The binder covers a stretch of β-sheet on an Imm33-like domain-containing protein, along with the loops beside it. The strands present aromatic and aliphatic side chains mixed with a few charges, while the loops are rich in acidic residues.

Target sequence: MQEFIEEQKLLCEEFDSAYIKVNADDEVAIAVQTLDREPIVGIRKKVEAGSKVAWYIYGGELDEGEENLFEIVTITQLLEIFPDVMPYLALEEGFRFMIDQDDYEDVWKADS

The binder is a nanobody, which starts as: QVQLVESGGGLVQAGGSLRLSCTASGRTDDIDLVAWFRQAPGKERDRVSAIAWGGGYIWYHDSVKGRFTISRDNAKNTVYLQMNSLKPEDTAVYYCAASGIDLDGPYAPAYYWGQGTQVTVSS

The predicted pose of the binder on its target:
């Protein structure tokens, strides 16, 4: 956790985002079975009533037969599953990222 | 809802070229990635190429690198696949697929498929 804080702050500064602290018991929705697909996509949406989940993370193309793909995990669990996304998680609502294994990185704030 | 319309398929001799188009309409802000897939009779559907909806990320399957080029015309919401140096092995139905997250529903993938366009490469 602490090993990512400096990188998270640098990314927020680079992309003109407010810094949103990431806590170990925060929750994300992640499609674990897709993480071997590229690119990896992350979307931070507005947290809706009755939900604690802000980030949605998946890989590649999603298929019609892949219902219930997203699992809710804590940041602590995410560190064991797929730490590559950790630098991006302090970006504020509306941000998206897209990354791959060949050092591709795109970070932007979606038009609402 | 997003609708995808493919065009540009046809019959061509080996060594020839075709340009496929995939035009998206509707709620295109749900789209993150567009990919071309192909499926030959009796085979599984294979990923041919992909492009980020914003145009930055580009990927090619090794079997088409150097022959196929994917691109996007932002003004027309259209993704193109330029297919050069076509081989009989490229014969397949080509599908355009768009994917992302349905922002109106919890944890729901959003995916959209075109109806497919036949590409036939004769020797």
């Amino acid at each position: 956790m602490q090993e990512f804080i400096e990188e998270q702050k640098l990314l927020c500064e680079e992309f003109d985002s407010a810094y949103i602290k990431v806590n170990a018991d925060d929750e994300v929705a992640i499609a674990v079975q897709t993480l071997d697909r590229e690119p990896i996509v992350g979307i931070r949406k507005k947290v809706e009533a009755g939900s604690k989940v802000a980030w949605y993370i998946y890989g590649g193309e999603l298929d019609e037969g892949e219902e219930n793909l997203f699992e809710i995990v804590t940041i602590t669990q995410l560190l064991e599953i797929f730490p590559d996304v950790m630098p991006y998680l302090a970006l504020e609502e509306g941000f998206r990222f897209m990354i791959d294994q060949d050092d591709y990185e795109d970070v932007w704030k979606a038009d609402s | 809802q997003v609708q995808l319309v493919e065009s540009g398929g046809g019959l061509v001799q080996a060594g020839g070229s075709l340009r496929l188009s995939c035009t998206a309409s509707g709620r295109t802000d749900d789209i993150d990635l567009v990919a071309w897939f192909r499926q030959a009779p009796g085979k599984e559907r294979d990923r041919v190429s992909a492009i980020a909806w914003g145009g930055g990320y580009i990927w090619y399957h090794d079997s088409v690198k150097g022959r196929f080029t994917i691109s996007r015309d932002n003004a027309k919401n259209t993704v193109y696949l330029q297919m050069n140096s076509l081989k009989p092995e490229d014969t397949a139905v080509y599908y355009c697929a768009a994917s992302g997250i349905d922002l109106d529903g919890p944890y729901a993938p959003a995916y959209y498929w075109g109806q497919g366009t036949q590409v036939t490469v004769s020797s």

All structures and binding outcomes here are computed predictions, and none is a measurement. Residues are numbered sequentially along each chain, without an antibody numbering scheme. Every mutation is in the binder, and each trial is compared with the template, the best design up to that point.

## Trial 1: Ile101 and Tyr111

How does predicted affinity change with Ile101 to Thr and Tyr111 to Phe?

It falls sharply, and no reliable bound pose emerges. In the template's CDR3, Ile101 rests on target Ile43, Tyr58 and Phe70, while Tyr111 hydrogen-bonds to the backbone of target Glu64. Threonine offers less nonpolar surface and phenylalanine lacks the hydroxyl, so either could be responsible.

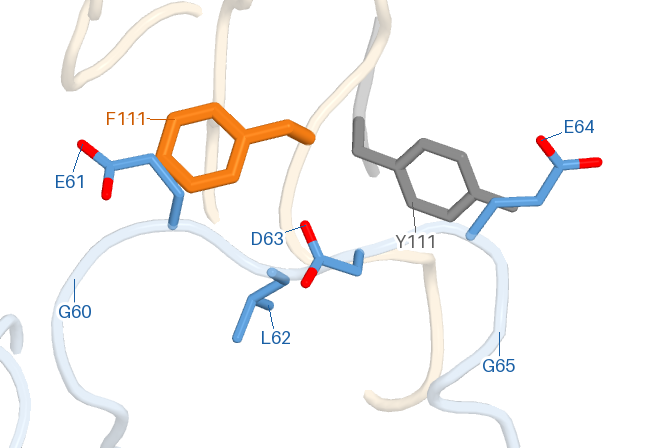
Tyr111 to Phe, laid onto the template's pose, with the old side chain gray, the new one orange and target Gly60 through Gly65 blue. The close-ups each come from a single predicted structure, whose polar contacts are dashed; some don't hold up in repeat predictions, and the text doesn't count them.

## Trial 2: Asp32 and Gly56

Do Asp32 to Glu and Gly56 to Arg leave binding intact?

Yes, and predicted binding improves, so both enter the template. In CDR1, the longer Glu32 keeps the salt bridge to target Arg96 and lies against target Ile43, giving up contact with target Val41 and a hydrogen bond to target Tyr58. In CDR2, Arg56 and its neighbour Tyr57 gain backbone hydrogen bonds to target Asp106, which may secure the loop along the sheet. Neither mutation can be credited alone.

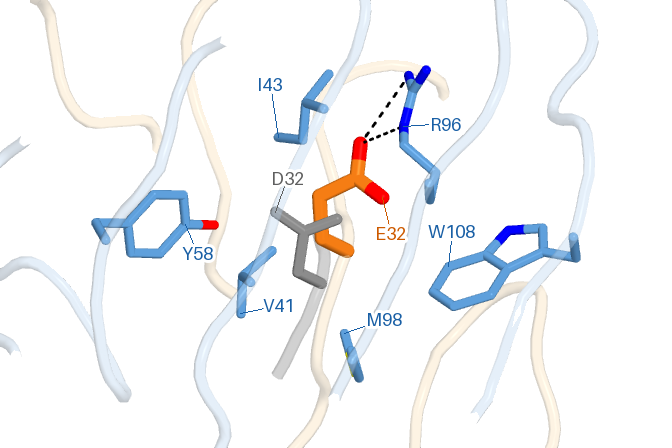
Asp32 to Glu among target Val41, Ile43, Tyr58 and Arg96.

## Trial 3: Gly100 and Leu103

Do Gly100 to Leu and Leu103 to Ala disrupt association with the target?

Yes, modelled association is severely disrupted, leaving no dependable pose. In CDR3, Gly100 only grazes target Tyr58, while Leu103 lies against target Lys45 and makes a backbone hydrogen bond to it. Leucine at 100 may crowd the loop, and alanine at 103 probably gives up packing.

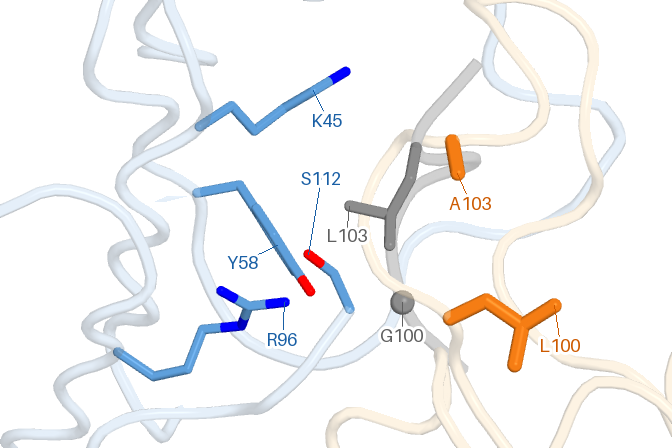
Gly100 to Leu and Leu103 to Ala, overlaid on the template's pose near target Lys45 and Tyr58.

## Trial 4: Ala50 and Tyr57

What impact do Ala50 to Gly and Tyr57 to Arg have on binding?

A strongly negative one is predicted, and the binder cannot be placed with confidence. In CDR2, Tyr57 spreads over target Pro39, Met98, Asp100 and Tyr104, a surface that a flexible, charged arginine may cover poorly. Ala50 hardly reaches target Glu61, though glycine could loosen the binder's backbone there.

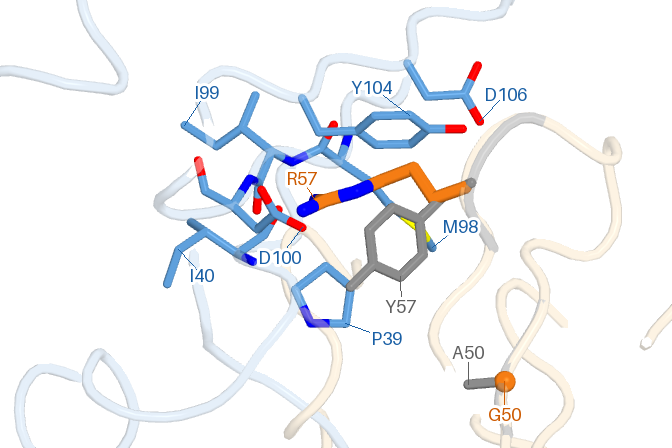
Tyr57 to Arg and Ala50 to Gly, overlaid on the template's pose with target Pro39, Met98, Asp100 and Tyr104.

## Trial 5: Gly54 and Gly55

Would Gly54 to Asp and Gly55 to Ala disrupt binding?

Yes, predicted binding weakens. Asp54 only brushes target Trp108, as glycine does, and Ala55 adds contact with target Asp106 and Trp108. However, binder Tyr57 loses its backbone hydrogen bond to target Asp106, and binder Leu103 its packing against target Lys45. The glycines may allow a CDR2 shape that is worth more than the added contact.

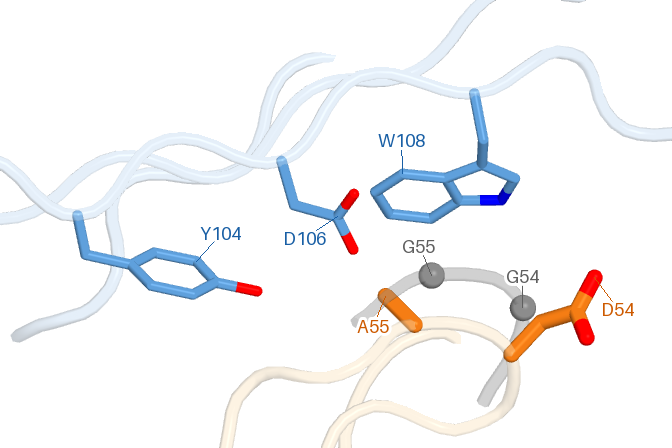
Gly54 to Asp and Gly55 to Ala beside target Tyr104, Asp106 and Trp108.

## Trial 6: Gly100

Does Gly100 to Ser cost anything in binding?

Yes, the predicted cost is large, and no convincing pose remains. The faint contact of Gly100 with target Tyr58 does not explain this. Since even a small side chain does harm, CDR3 may need the tight fit or unusual backbone angles that glycine allows.

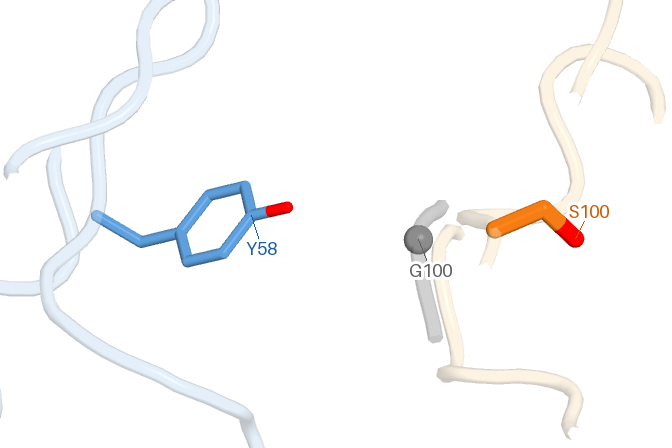
Gly100 to Ser next to target Tyr58.

## Trial 7: Tyr57 and Tyr111

What happens to predicted affinity with Tyr57 to Leu and Tyr111 to Trp?

It drops steeply, and the binder's placement becomes uncertain. Leucine is hydrophobic but lacks the flat ring that lies against target Pro39 and Tyr104. Tryptophan adds bulk and removes the hydroxyl where the template's Tyr111 now hydrogen-bonds to target Asp63. Either change could account for the drop.

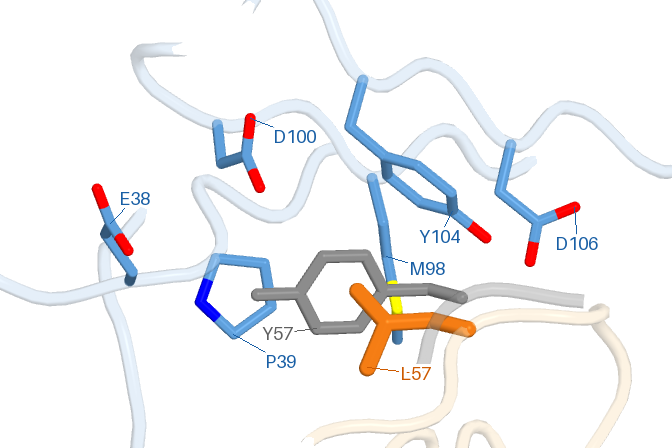
Tyr57 to Leu among target Pro39, Met98, Asp100 and Tyr104.

## Trial 8: Tyr111

Does Tyr111 to Arg leave binding intact?

Yes, and computed binding improves, so Arg111 joins the template. Like tyrosine, it lies against target Glu61 and Asp63, but the hydrogen bond to Asp63 becomes a salt bridge. This lone mutation suggests that a long, positive side chain suits the target's acidic loop.

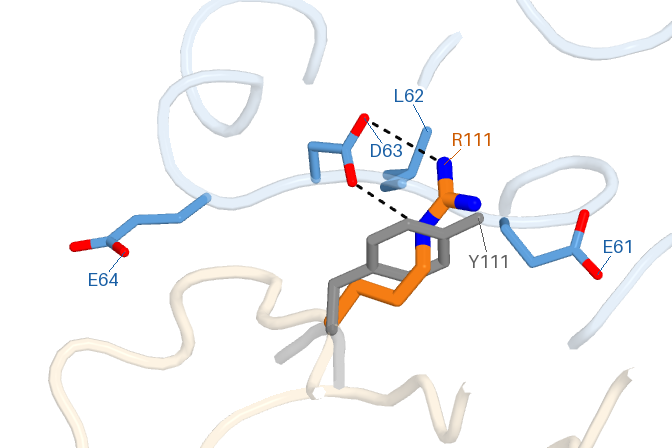
Tyr111 to Arg beside target Glu61, Leu62, Asp63 and Glu64.

## Trial 9: Gly54 and Ile101

Do Gly54 to Trp and Ile101 to Trp disrupt association?

Yes, predicted association suffers badly, despite added contacts. Trp54 settles against target Trp108, and Trp101 keeps isoleucine's partners while also reaching target Lys45 and Tyr56. Binder Tyr57 gains contact with target Asp100 but loses its backbone hydrogen bond to target Asp106. The large rings may strain the fit, though the contacts hardly explain so large a loss.

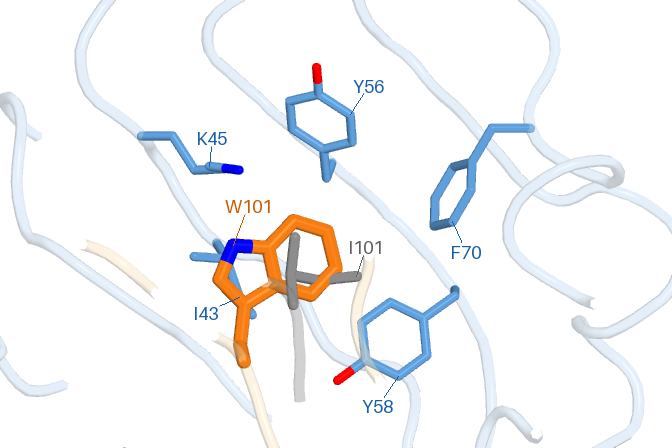
Ile101 to Trp among target Ile43, Lys45, Tyr56, Tyr58 and Phe70.

## Trial 10: Gly55 and Tyr57

How do Gly55 to Asp and Tyr57 to Met affect binding?

The expected effect is very negative, with no trustworthy pose. Aspartate at 55 would sit near target Asp106, where like charges could repel, and methionine removes the ring that covers target Pro39, Met98 and Tyr104. Their effects cannot be separated.

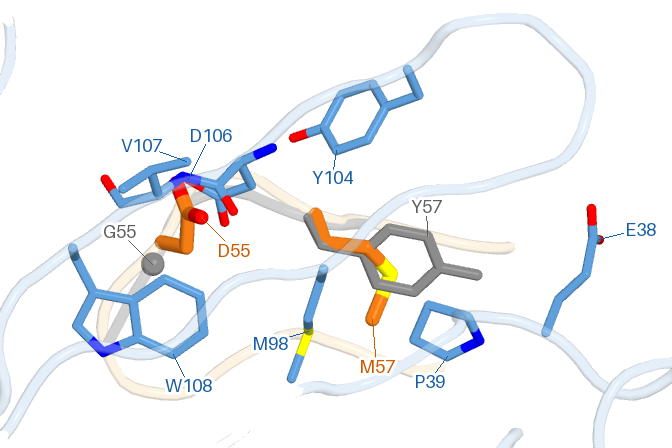
Gly55 to Asp and Tyr57 to Met, overlaid on the template's pose with target Pro39, Met98, Tyr104 and Asp106.

## Trial 11: Pro109

Would Pro109 to Ala disrupt binding?

Yes, modelled binding is weaker. In CDR3, Pro109 touches target Leu62 and Glu67, whereas alanine keeps only Leu62. Binder Arg111 also loses its packing against target Asp63. Proline's ring probably supplies both contact surface and loop stiffness.

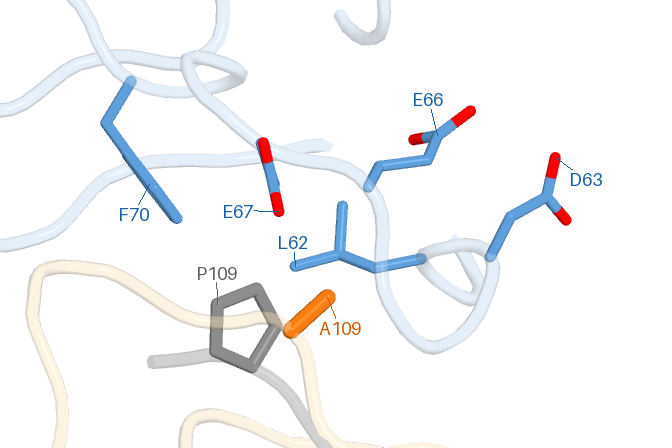
Pro109 to Ala near target Leu62, Asp63, Glu66 and Glu67.

## Trial 12: Leu33

Is there a binding cost to changing Leu33 to Tyr?

Yes, a heavy one is predicted, and the binder finds no clear pose. Leu33 of CDR1 nestles among target Pro39, Glu61 and Met98. Tyrosine's longer, rigid side chain probably cannot fit that space without pushing the surfaces apart.

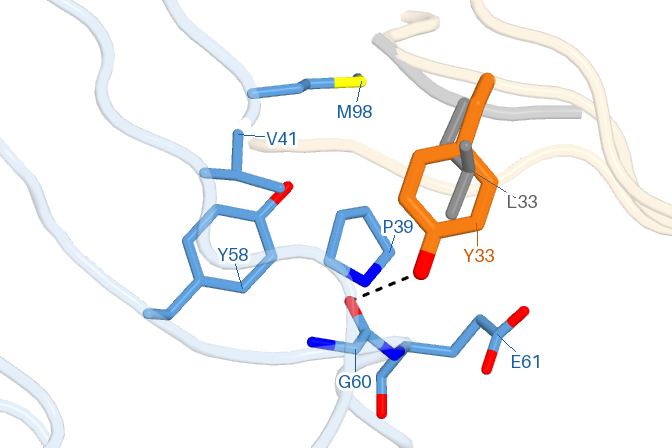
Leu33 to Tyr among target Pro39, Val41, Glu61 and Met98.

## Trial 13: Gly55 and Ser99

How does predicted affinity respond to Gly55 to Glu and Ser99 to Lys?

It falls a long way, with no reliable complex to inspect. Glu55 would bring negative charge toward target Asp106. Ser99 of CDR3 sits against target Glu61, so lysine offers a matching charge, but it may be too long for the space. Either explanation remains possible.

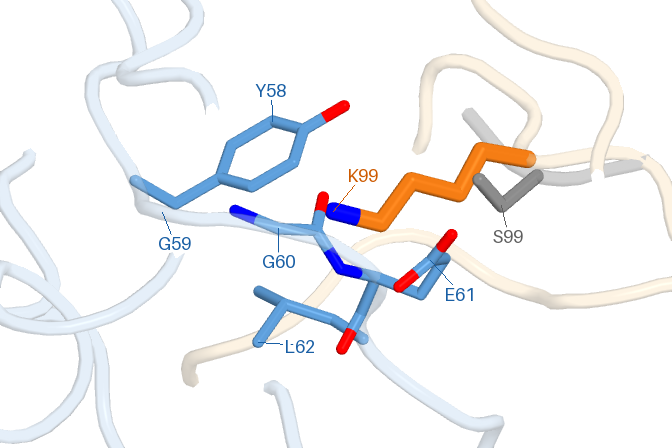
Ser99 to Lys, overlaid on the template's pose beside target Tyr58 through Leu62.

## Trial 14: Ala52 and Arg111

Do Ala52 to Ser and Arg111 to Tyr leave binding intact?

No, predicted binding is greatly impaired. Tyr111 loses the salt bridge to target Asp63 and only skims the acidic loop. In CDR2, Ser52 keeps contact with target Met98, reaches target Trp108 and hydrogen-bonds to target Asp106. Although other contacts appear, binder Tyr57 loses its backbone hydrogen bond to that aspartate, and framework Arg47 loses its bond to the backbone of target Glu38, suggesting a shifted fit.

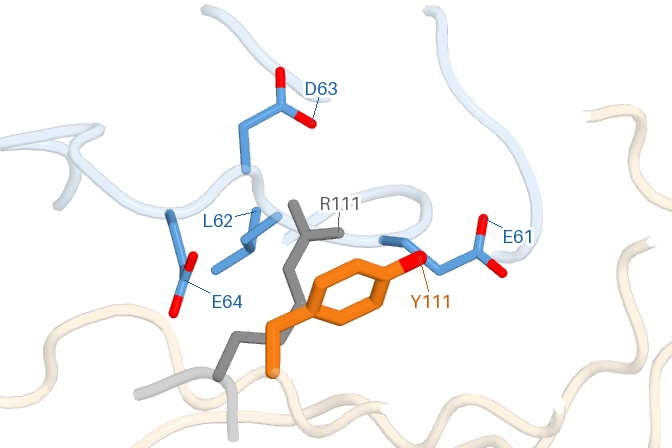
Arg111 to Tyr beside target Glu61, Leu62, Asp63 and Glu64.

## Trial 15: Gly105 and Tyr107

Do Gly105 to Arg and Tyr107 to Phe disrupt association?

No, association is predicted to strengthen, and both CDR3 mutations enter the template. Where Tyr107 meets target Lys45 and Tyr56, Phe107 sits among target Ala29, Tyr56, Phe70 and Ile72. Shedding the hydroxyl plausibly suits this hydrophobic patch. Binder Pro106 now lies against target Lys45 and Tyr56, and binder Leu103 gains a backbone hydrogen bond to that lysine. Position 105 makes no lasting contact before or after, though arginine could help indirectly.

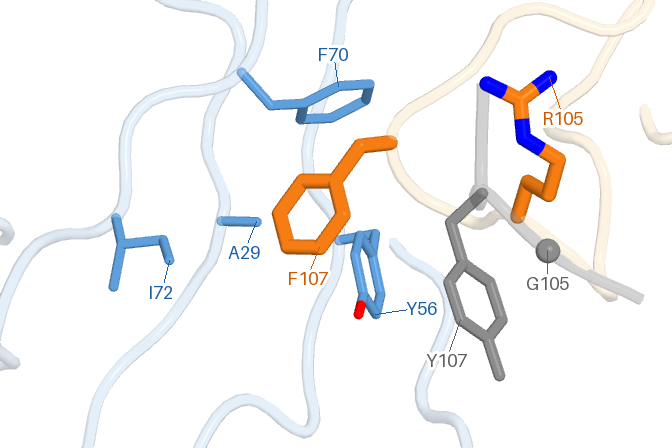
Tyr107 to Phe and Gly105 to Arg, with the old binder laid onto the new pose, and target Ala29, Tyr56, Phe70 and Ile72.

## Trial 16: Gly54 and Ser99

What is the impact of Gly54 to Lys and Ser99 to Pro on binding?

It is strongly negative in the prediction. Lys54 gains contact with target Trp108 and a salt bridge to target Asp111, and Pro99 still touches target Glu61. Along CDR3, however, Pro106, Phe107 and Pro109 lose contact with target Lys45, Ala29 and Asp63, respectively. Proline may reshape that loop, or CDR2 may need its glycine.

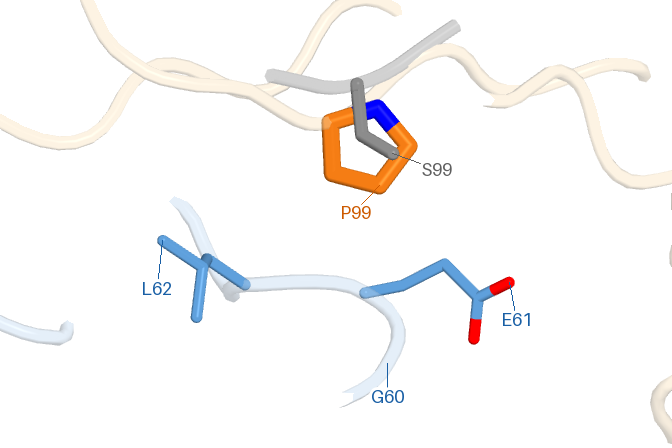
Ser99 to Pro beside target Gly60, Glu61 and Leu62.

## Trial 17: Ala52 and Arg111

Would Ala52 to Ser and Arg111 to Lys disrupt binding?

Yes, computed binding is much weaker. Lys111 keeps the salt bridge to target Asp63 but no longer rests on target Glu61. As in trial 14, Ser52 hydrogen-bonds to target Asp106, while binder Tyr57 and Arg47 lose their bonds to target Asp106 and Glu38. Here Tyr57 also loses its bond to target Tyr104. The repetition suggests that serine disturbs the backbone pairing, although it is never tested alone.

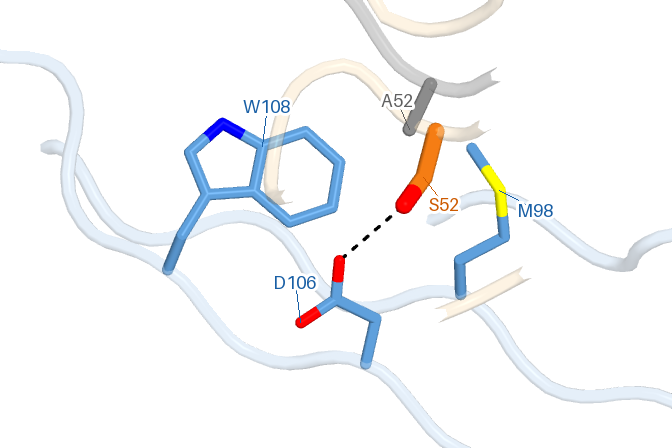
Ala52 to Ser beside target Met98, Asp106 and Trp108.

## What does this target want from a binder?

The best design is the template from trial 15, predicted to bind far better than the start and with a confidently modelled interface. It carries Asp32 to Glu, Gly56 to Arg, Gly105 to Arg, Tyr107 to Phe and Tyr111 to Arg.

Final sequence: QVQLVESGGGLVQAGGSLRLSCTASGRTDDIELVAWFRQAPGKERDRVSAIAWGGRYIWYHDSVKGRFTISRDNAKNTVYLQMNSLKPEDTAVYYCAASGIDLDRPFAPARYWGQGTQVTVSS

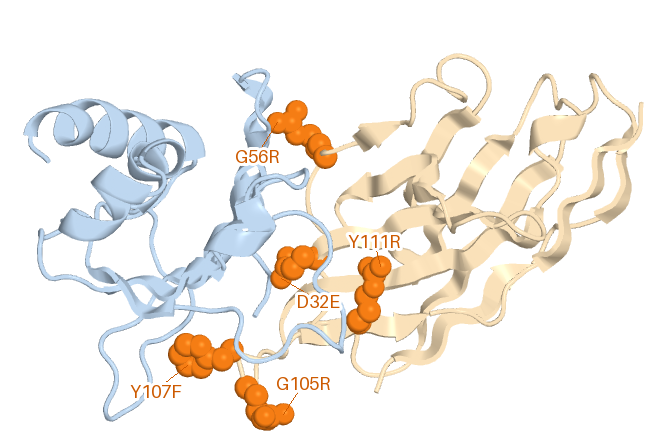
The whole final complex, with the target pale blue, the binder pale orange and the side chains that differ from the start as orange spheres.

The predictions favor closely fitted hydrophobic side chains over the sheet. Binder Leu33 and Tyr57 cover target Pro39 and Met98, with binder Ala52 alongside. Binder Ile101 and Phe107 occupy the patch around target Tyr56 and Phe70, and binder Pro109 rests on the loop at target Leu62.

Around this core, they favor complementary charges: binder Glu32 with target Arg96, and binder Arg47, Arg56 and Arg111 with target Glu61, Asp106 and Asp63, respectively. Of these, only Arg111 shows its benefit in isolation. They also favor keeping the backbone hydrogen bonds from CDR2 to target Tyr104 and Asp106, and from CDR3 to target Lys45.

The clearest things to avoid in the binder are a side chain at 100, a bulky ring at 33 and trimming Pro109 to alanine. Paired mutations argue, less directly, for keeping Ala52, Gly54, Gly55, Tyr57, Ser99 and Ile101. Extra bulk or a new polar bond does not improve predicted binding in the variants that lose CDR2's backbone pairing.